The target is an unannotated protein from Acidimicrobiia.

Target sequence: MKKTIINRDIGTNWAFFEGSEVKELIHSGAVVVETNDVKFVYLSGRTATDGDTDVLVGLGDIKAQTKQVLINLLAALELAGGTIDDIVRMRVYVTPPFSKELFAKIHEVRAEFFNKAHYPASTLVVVYQLAREGAMIEIDADAVIAQK

Starting minibinder sequence: SELDRFFGNIENVQRLHEELRDAARAAIDSLSSDEDRQRVRRAARRISNDLYRRYKESQARLAAQ

A model of the two together, with the target as the first chain:
């Protein structure tokens, strides 16, 4: 069993703590646990930051934010050799206000990304606050990739 | 106030975020040092957070009228 980390897609994550006493991020962008047959990928949560600039995309727009979050998760997953179809579990965290309309908008975007033969297990909860200012949604995910 | 009506309008703040992102990208593209690129990213994040804070403050003041 081999364990590695992926940080290249989140090269700006430690910028979160500028001006604080925390001098470095204490988590990985993803952790990969590799066996002979299977690669397990544990993706840290993503918000709707632009990967180049770390500026939030889609302020006030849940569909734009959901799309950017999935783009960010896929970028990290691609570094592990995976695709969207390898995601087996998602955990979705949204901020208030929450409604059936907001729920529907999130799922409209997810439907654009996922193959219905491979929909992941999913939990959605409403949380008081997310760490990124202006973030309406954060998603973490687990993926399972068959080794060849 | 006029400032509250401007900053309390999400479309104006969205537009400012787009301009910030474009400026940050241009600066990052012109820099060769990873440390300098990260400095630009940190500055862009701080400005983005300030714009969002102003939006929330203006919304709150408008709601209190």
């Amino acid at each position: 069993m081999k364990k590695t980390i992926i940080n290249r897609d989140i090269g700006t994550n430690w910028a979160f703590f500028e001006g604080s006493e925390v001098k470095e991020l204490i988590h990985s962008g993803a952790v990969v646990v590799e066996t002979n047959d299977v690669k397990f990928v544990y993706l840290s949560g993503r918000t709707a930051t632009d990967g180049d600039t770390d500026v939030l995309v889609g302020l006030g727009d849940i569909k734009a934010q959901t799309k950017q979050v999935l783009i960010n998760l896929l970028a990290a997953l691609e570094l592990a050799g995976g695709t969207i179809d390898d995601i087996v579990r998602m955990r979705v965290y949204v901020t208030p206000p929450f409604s059936k309309e907001l729920f529907a908008k999130i799922h409209e975007v997810r439907a654009e990304f996922f193959n219905k033969a491979h929909y992941p297990a999913s939990t959605l909860v409403v949380v008081y606050q997310l760490a990124r200012e202006g973030a309406m949604i954060e998603i973490d995910a687990d993926a399972v990739i068959a080794q060849k | 106030s006029e400032l509250d009506r401007f900053f309390g309008n999400i479309e104006n703040v969205q537009r400012l975020h787009e301009e910030l992102r474009d400026a940050a990208r241009a600066a990052i593209d012109s820099l060769s040092s990873d440390e300098d690129r990260q400095r630009v990213r940190r500055a862009a994040r701080r400005i983005s957070n300030d714009l969002y804070r102003r939006y929330k403050e203006s919304q709150a003041r408008l709601a209190a009228q």

Every structure and outcome here is a computed prediction, not a measurement.

## Design 1: R37K

The model suggests that R37K leaves affinity for the target about where it was. Position 37, on the binder's third helix, makes no steady contact as either arginine or lysine, and the edit preserves its positive charge. The starting sequence remains the current lead.

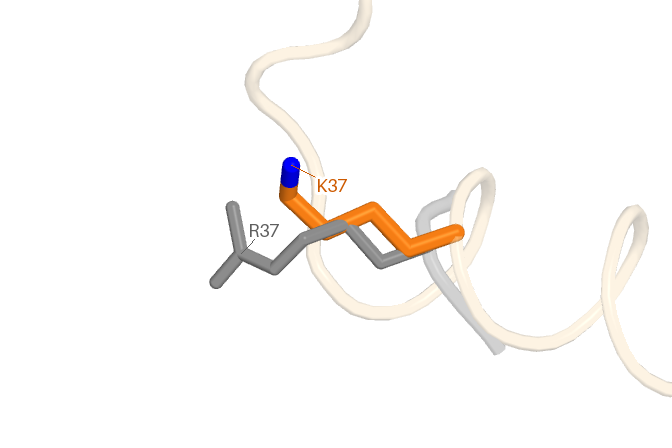
R37K, with no target residue near enough to draw; in these close-ups the old side chain is gray, the new one orange and target residues blue. Only one of the repeated predictions is pictured each time, with dashes for its possible hydrogen bonds; the text goes by what most predictions agree on, which may be fewer bonds.

## Design 2: R25M

The predicted grip of the R25M variant neither tightens nor loosens appreciably. On the binder's second helix, R25 forms salt bridges with the target's D50 and D52. Methionine gives these up and lies against the target's D52 and T53, while the binder's S48 and N49 gain hydrogen bonds to the target's R132. The new contacts may offset the lost charge pairing. We keep R25.

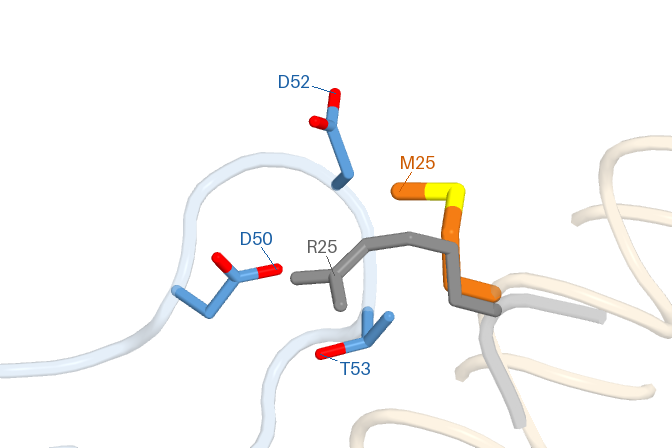
R25M beside the target's D50, D52 and T53.

## Design 3: K56V

The sequence containing K56V is predicted to bind more tightly. On the third helix, K56 only grazes the target's E133, and valine makes no steady contact. The gains appear elsewhere on that helix: R53 forms a salt bridge with the target's E133, S48 hydrogen-bonds to its R132, and R45 rests against its D54. Perhaps removing the lysine frees E133 to pair with R53. This becomes the current lead.

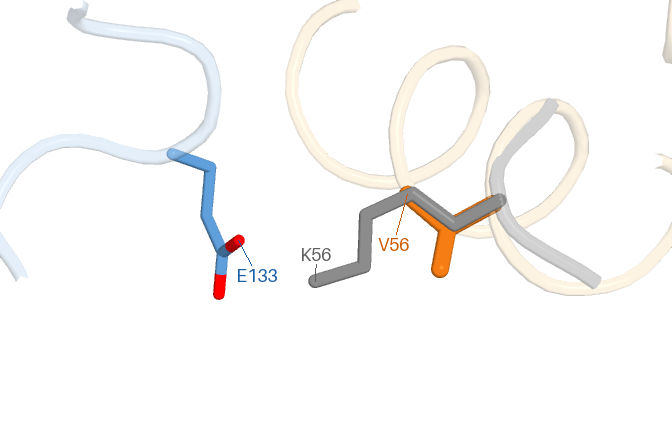
K56V with the target's E133.

## Design 4: R25N

For the R25N variant, we'd expect weaker binding than the current lead's. Asparagine touches the target's T53 but loses the salt bridges to D50 and D52, probably because it is both short and neutral. The binder's R21 picks up a salt bridge with D50, apparently too little to compensate. We drop the edit.

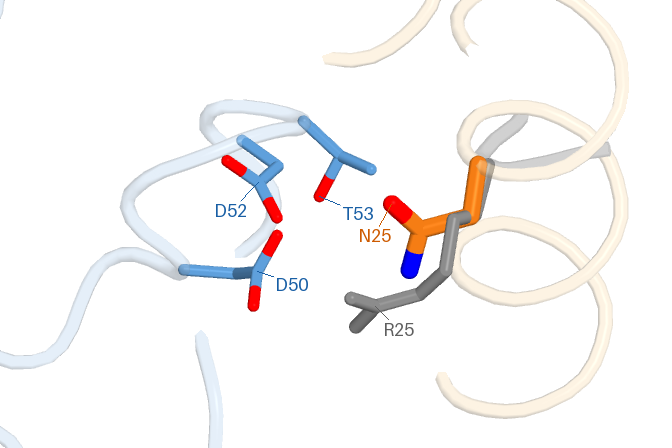
R25N near the target's D50, D52 and T53.

## Design 5: R25D

With R25D on the binder, predicted affinity falls sharply. The model cannot place this variant on the target with confidence, so we have no new contacts to read. Still, the edit puts a negative charge where arginine paired with the target's D50 and D52, making repulsion a likely cause. The current lead stands.

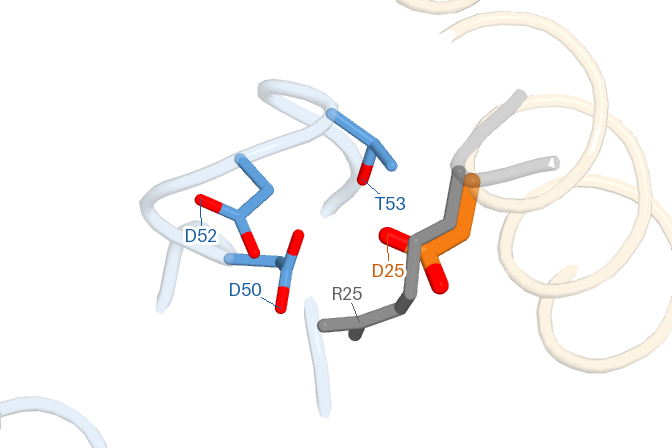
R25D with the target's D50, D52 and T53.

## Design 6: R45L

The R45L form of the binder grips the target less tightly in the model. R45, on the third helix, makes a salt bridge with the target's D54 while lying close to the like-charged R132. Leucine removes that possible repulsion and still touches R132, but the bridge goes, as does the hydrogen bond from the binder's S48. The binder's H17 gains contact with the target's L59. On balance, pairing with D54 seems worth the awkward neighbor, and R45 stays.

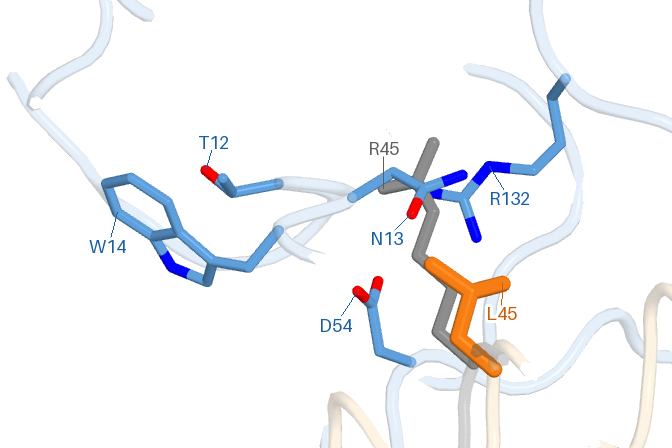
R45L among the target's T12, N13, W14, D54 and R132.

## Design 7: R25I

The model suggests that R25I lowers affinity. Isoleucine sits against the target's T53, with no replacement for the salt bridges to D50 and D52. Why would methionine be tolerated, albeit before K56V, when isoleucine is not? Reach may matter: arginine and methionine both extend to D52, whereas isoleucine and asparagine contact only T53. We keep the arginine.

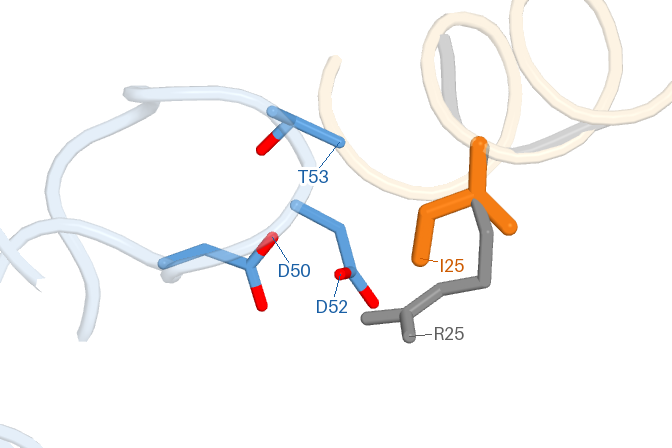
R25I beside the target's D50, D52 and T53.

## Design 8: L20F+Y52F

The predicted grip of the L20F+Y52F variant loosens greatly, and no reliable bound structure emerges. In the current lead, the second helix's L20 rests on the target's V55, and the third helix's Y52 lies against its L59, E133 and G134. A ring at position 20 may be too bulky, or the tyrosine hydroxyl may matter. We cannot separate these possibilities, and neither edit is kept.

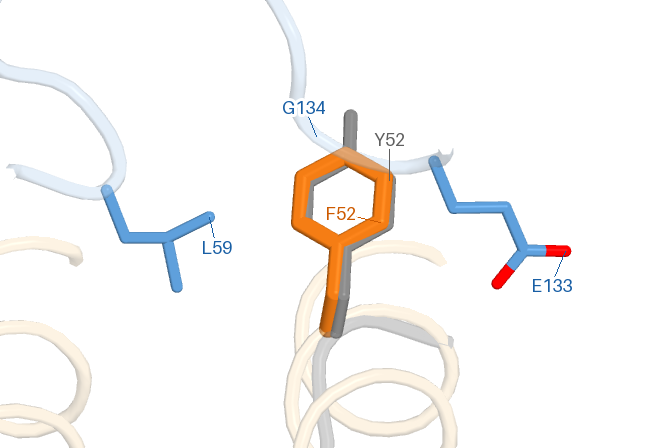
Y52F with the target's L59, E133 and G134.

## Design 9: V13I

The sequence containing V13I is predicted to bind about as tightly as the current lead. Both side chains reach from the second helix to touch the target's L59. There seems to be room for the extra carbon, but no reward for it, so V13 stays.

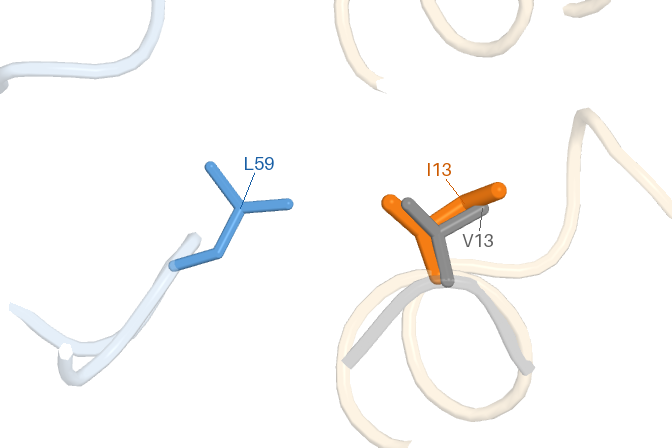
V13I next to the target's L59.

## Design 10: S48W

For the S48W variant, we'd expect far weaker binding. The small serine on the third helix hydrogen-bonds to the target's R132. With tryptophan, the model finds no dependable way to dock the binder. The large ring probably crowds the target's loops around V55 and R132, besides displacing the serine's bond. We discard it.

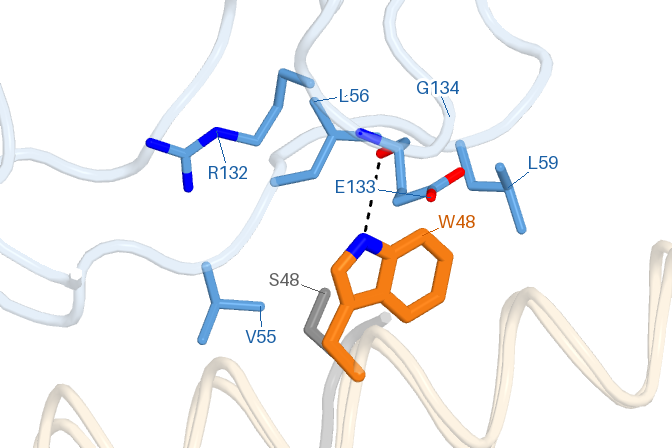
S48W among the target's V55, L56, L59, R132, E133 and G134.

## Design 11: R41F

With R41F on the binder, predicted affinity drops steeply, and the bound arrangement becomes uncertain. From the third helix, R41 hydrogen-bonds to the backbone of the target's G51 and D52 and lies against T53. Arginine is well suited to donating bonds to a loop's exposed carbonyls. The phenylalanine side chain cannot do this, which plausibly explains the loss. R41 stays.

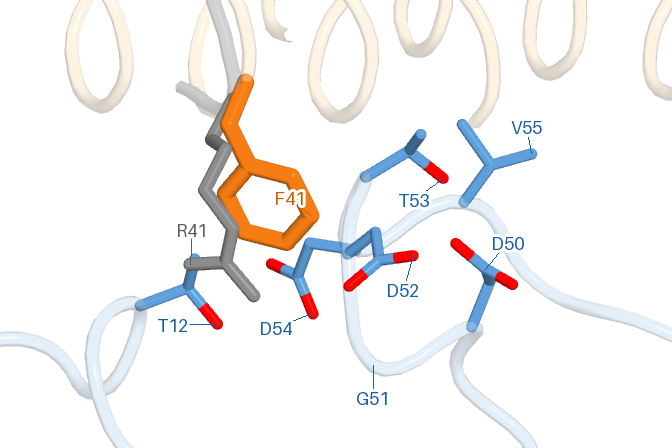
R41F laid onto the earlier design's pose, with the target's T12 and its D50 to V55 stretch.

## Design 12: R21G+Y52I

The R21G+Y52I form is predicted to grip less tightly. On the second helix, R21 lies along the target's D50, T53 and V55, while glycine only brushes the last two. Isoleucine at 52 keeps the tyrosine's partners and adds the target's L56. Elsewhere, the binder's H17 gains contact with V55 and its S48 loses the bond to R132. Glycine offers less surface and tends to destabilize helices, but either edit could be responsible. Neither goes forward.

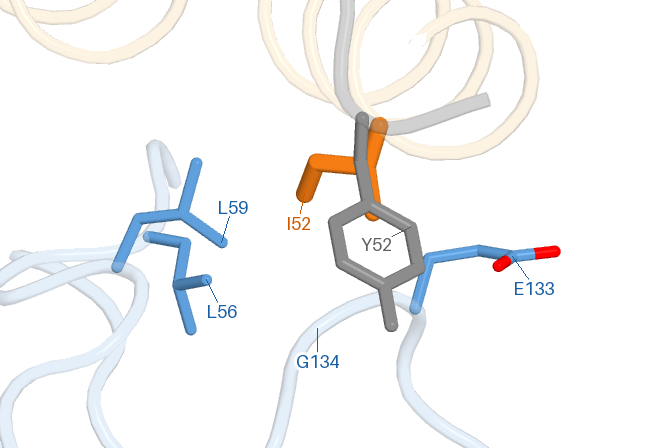
Y52I with the target's L56, L59, E133 and G134.

## Design 13: L3I+N49D

The model suggests that L3I+N49D raises affinity. Position 3, on the first helix, has no steady target contact before or after. On the third helix, N49 hydrogen-bonds to the target's R132, and aspartate turns this into a salt bridge while still touching E133. The binder's S48 also settles against the target's V55. The new charge pair is the more obvious explanation, though neither edit is tested alone. Both join K56V in the current lead.

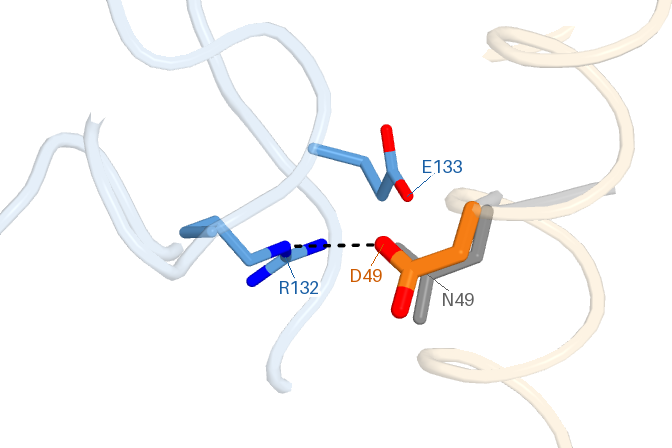
N49D with the target's R132 and E133.

## Design 14: I10V

The predicted grip of the I10V variant tightens. Valine, on the second helix, touches the target's L59 just as isoleucine does. Meanwhile, the binder's Y55 gains contact with L59, and its R41 adds a hydrogen bond to the target's G51 backbone and a contact with D54. The smaller side chain may let the helices seat more snugly. This is now the current lead.

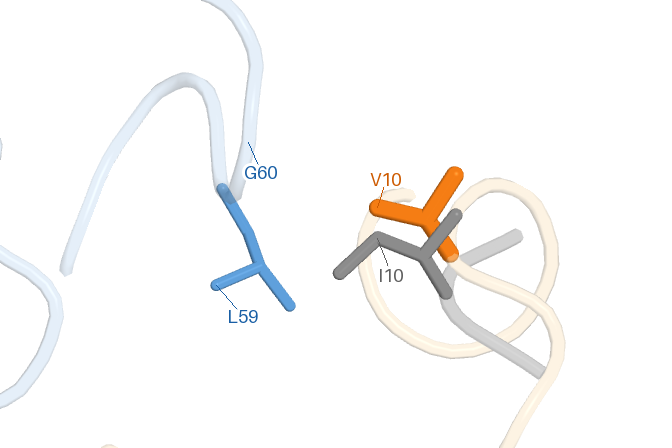
I10V beside the target's L59 and G60.

## Design 15: V10I+R42Q

The sequence containing V10I+R42Q is predicted to bind much more loosely. The restored isoleucine still touches the target's L59. On the third helix, R42 rests against the target's W14, whereas glutamine only skims A15 and E18. The binder's R25 gains contact with D52, but its H17 leaves V55 and its R41 loses the G51 and D54 contacts. Undoing I10V probably accounts for part of the decline, and its size suggests that R42Q adds to it. We keep neither.

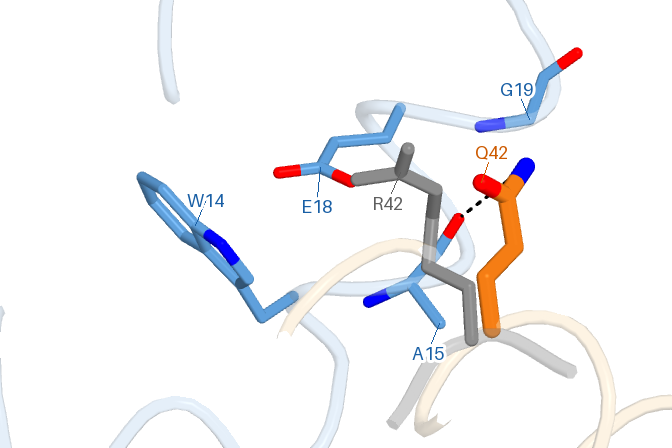
R42Q with the target's W14, A15, E18 and G19.

## Design 16: Q14M

For the Q14M variant, we'd expect binding far weaker than the current lead's. The binder's Q14, on the second helix, hydrogen-bonds to the backbone of the target's L59. Methionine is similar in length but lacks the amide, and the model yields no trustworthy complex. That points to the hydrogen bond as important, and Q14 stays.

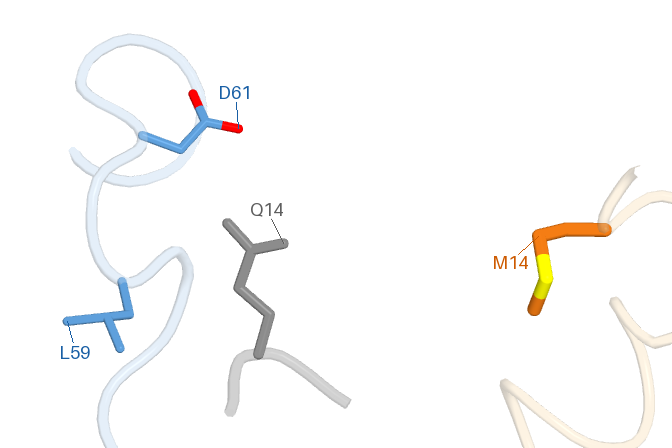
Q14M laid onto the earlier design's pose, near the target's L59 and D61.

## Design 17: Q14W

With Q14W on the binder, predicted affinity decreases greatly, again without a convincing bound structure. Tryptophan can donate a hydrogen bond, but its rigid ring is unlikely to meet the target's L59 backbone as glutamine does. Taken with methionine, this suggests that hydrophobic surface cannot replace a well-placed amide. The current lead is unchanged.

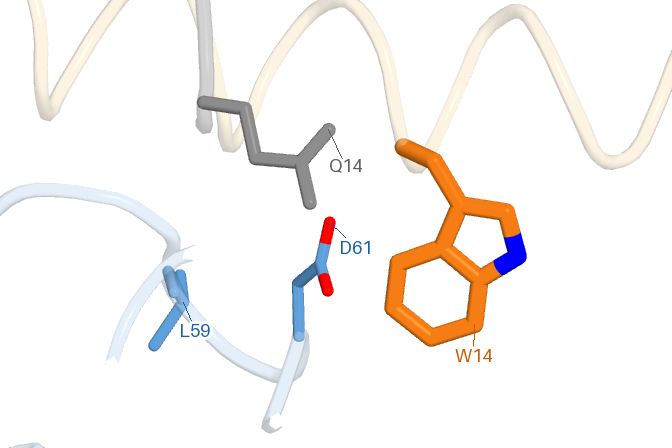
Q14W laid onto the earlier design's pose, with the target's L59 and D61.

## Design 18: H17F+L31S

The H17F+L31S form is predicted to grip less tightly. H17, on the second helix, touches the target's V55, L56 and L59, and phenylalanine loses V55. The binder's R41 also loses contact with D54, while its R25 gains contact with D52. Position 31, in a binder loop, has no steady target contact either way, although serine could affect the fold. The cause remains unresolved, and both edits are dropped.

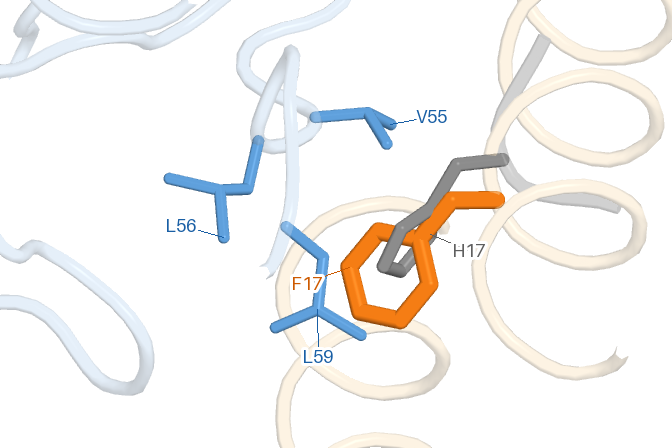
H17F against the target's V55, L56 and L59.

## Design 19: L20N+A44M

The model suggests that L20N+A44M leaves affinity far lower, with no secure placement on the target. The binder's L20 lies against the target's V55, and A44, on the third helix, lightly touches T53 and V55. Asparagine makes a hydrophobic contact polar, while methionine adds bulk where space may be scarce. Either could be disruptive, and neither is kept.

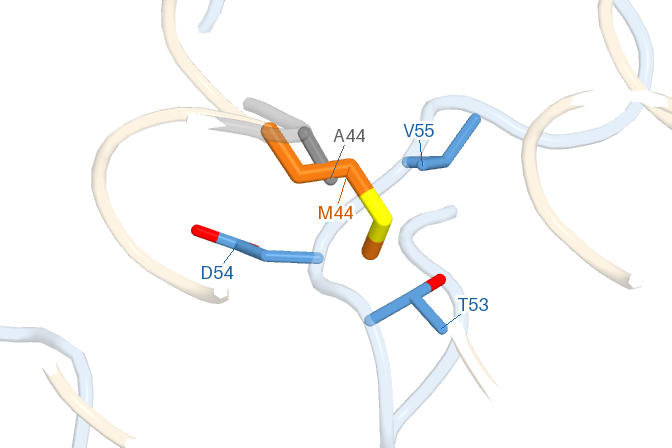
A44M laid onto the earlier design's pose, with the target's T53, D54 and V55.

## What this target wants

The best design carries L3I+I10V+N49D+K56V. It has a confidently modelled interface and is predicted to bind far better than the starting sequence.

Final sequence: SEIDRFFGNVENVQRLHEELRDAARAAIDSLSSDEDRQRVRRAARRISDDLYRRYVESQARLAAQ

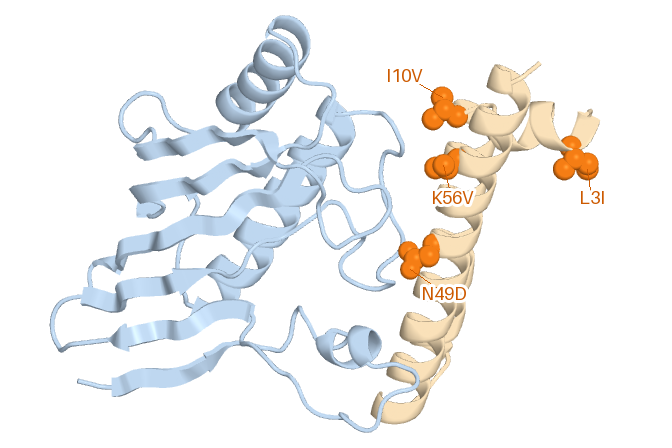
The final complex, with the target in pale blue, the binder in pale orange and side chains that differ from the start as orange spheres.

The predictions favor a binder whose second and third helices cover the target's D50 to L59 loop. The target's V55, L56 and L59 offer a hydrophobic patch, met by the binder's V10, V13, H17, L20, Y52 and Y55. Valine is preferred to isoleucine at 10, while either serves at 13. Changes at 17, 20 and 52 come only in pairs, so their individual needs are less certain.

Around that patch, the model favors precise polar contacts. The binder's Q14 and R41 hydrogen-bond to the target's backbone, and the small S48 fits beside V55 and bonds to the L56 backbone. Binder arginines meet the target's acids: R25 with D50 and D52, R45 with D54, R46 with E18, and R53 with E133. The binder's D49 complements the target's R132, and its R42 rests on W14. At 56, valine fares better than lysine despite making no steady contact.

The predictions argue against short or acidic side chains at binder position 25, a bulky ring at 48, and trading the hydrogen bonds or salt bridge at 14, 41 and 45 for hydrophobic surface.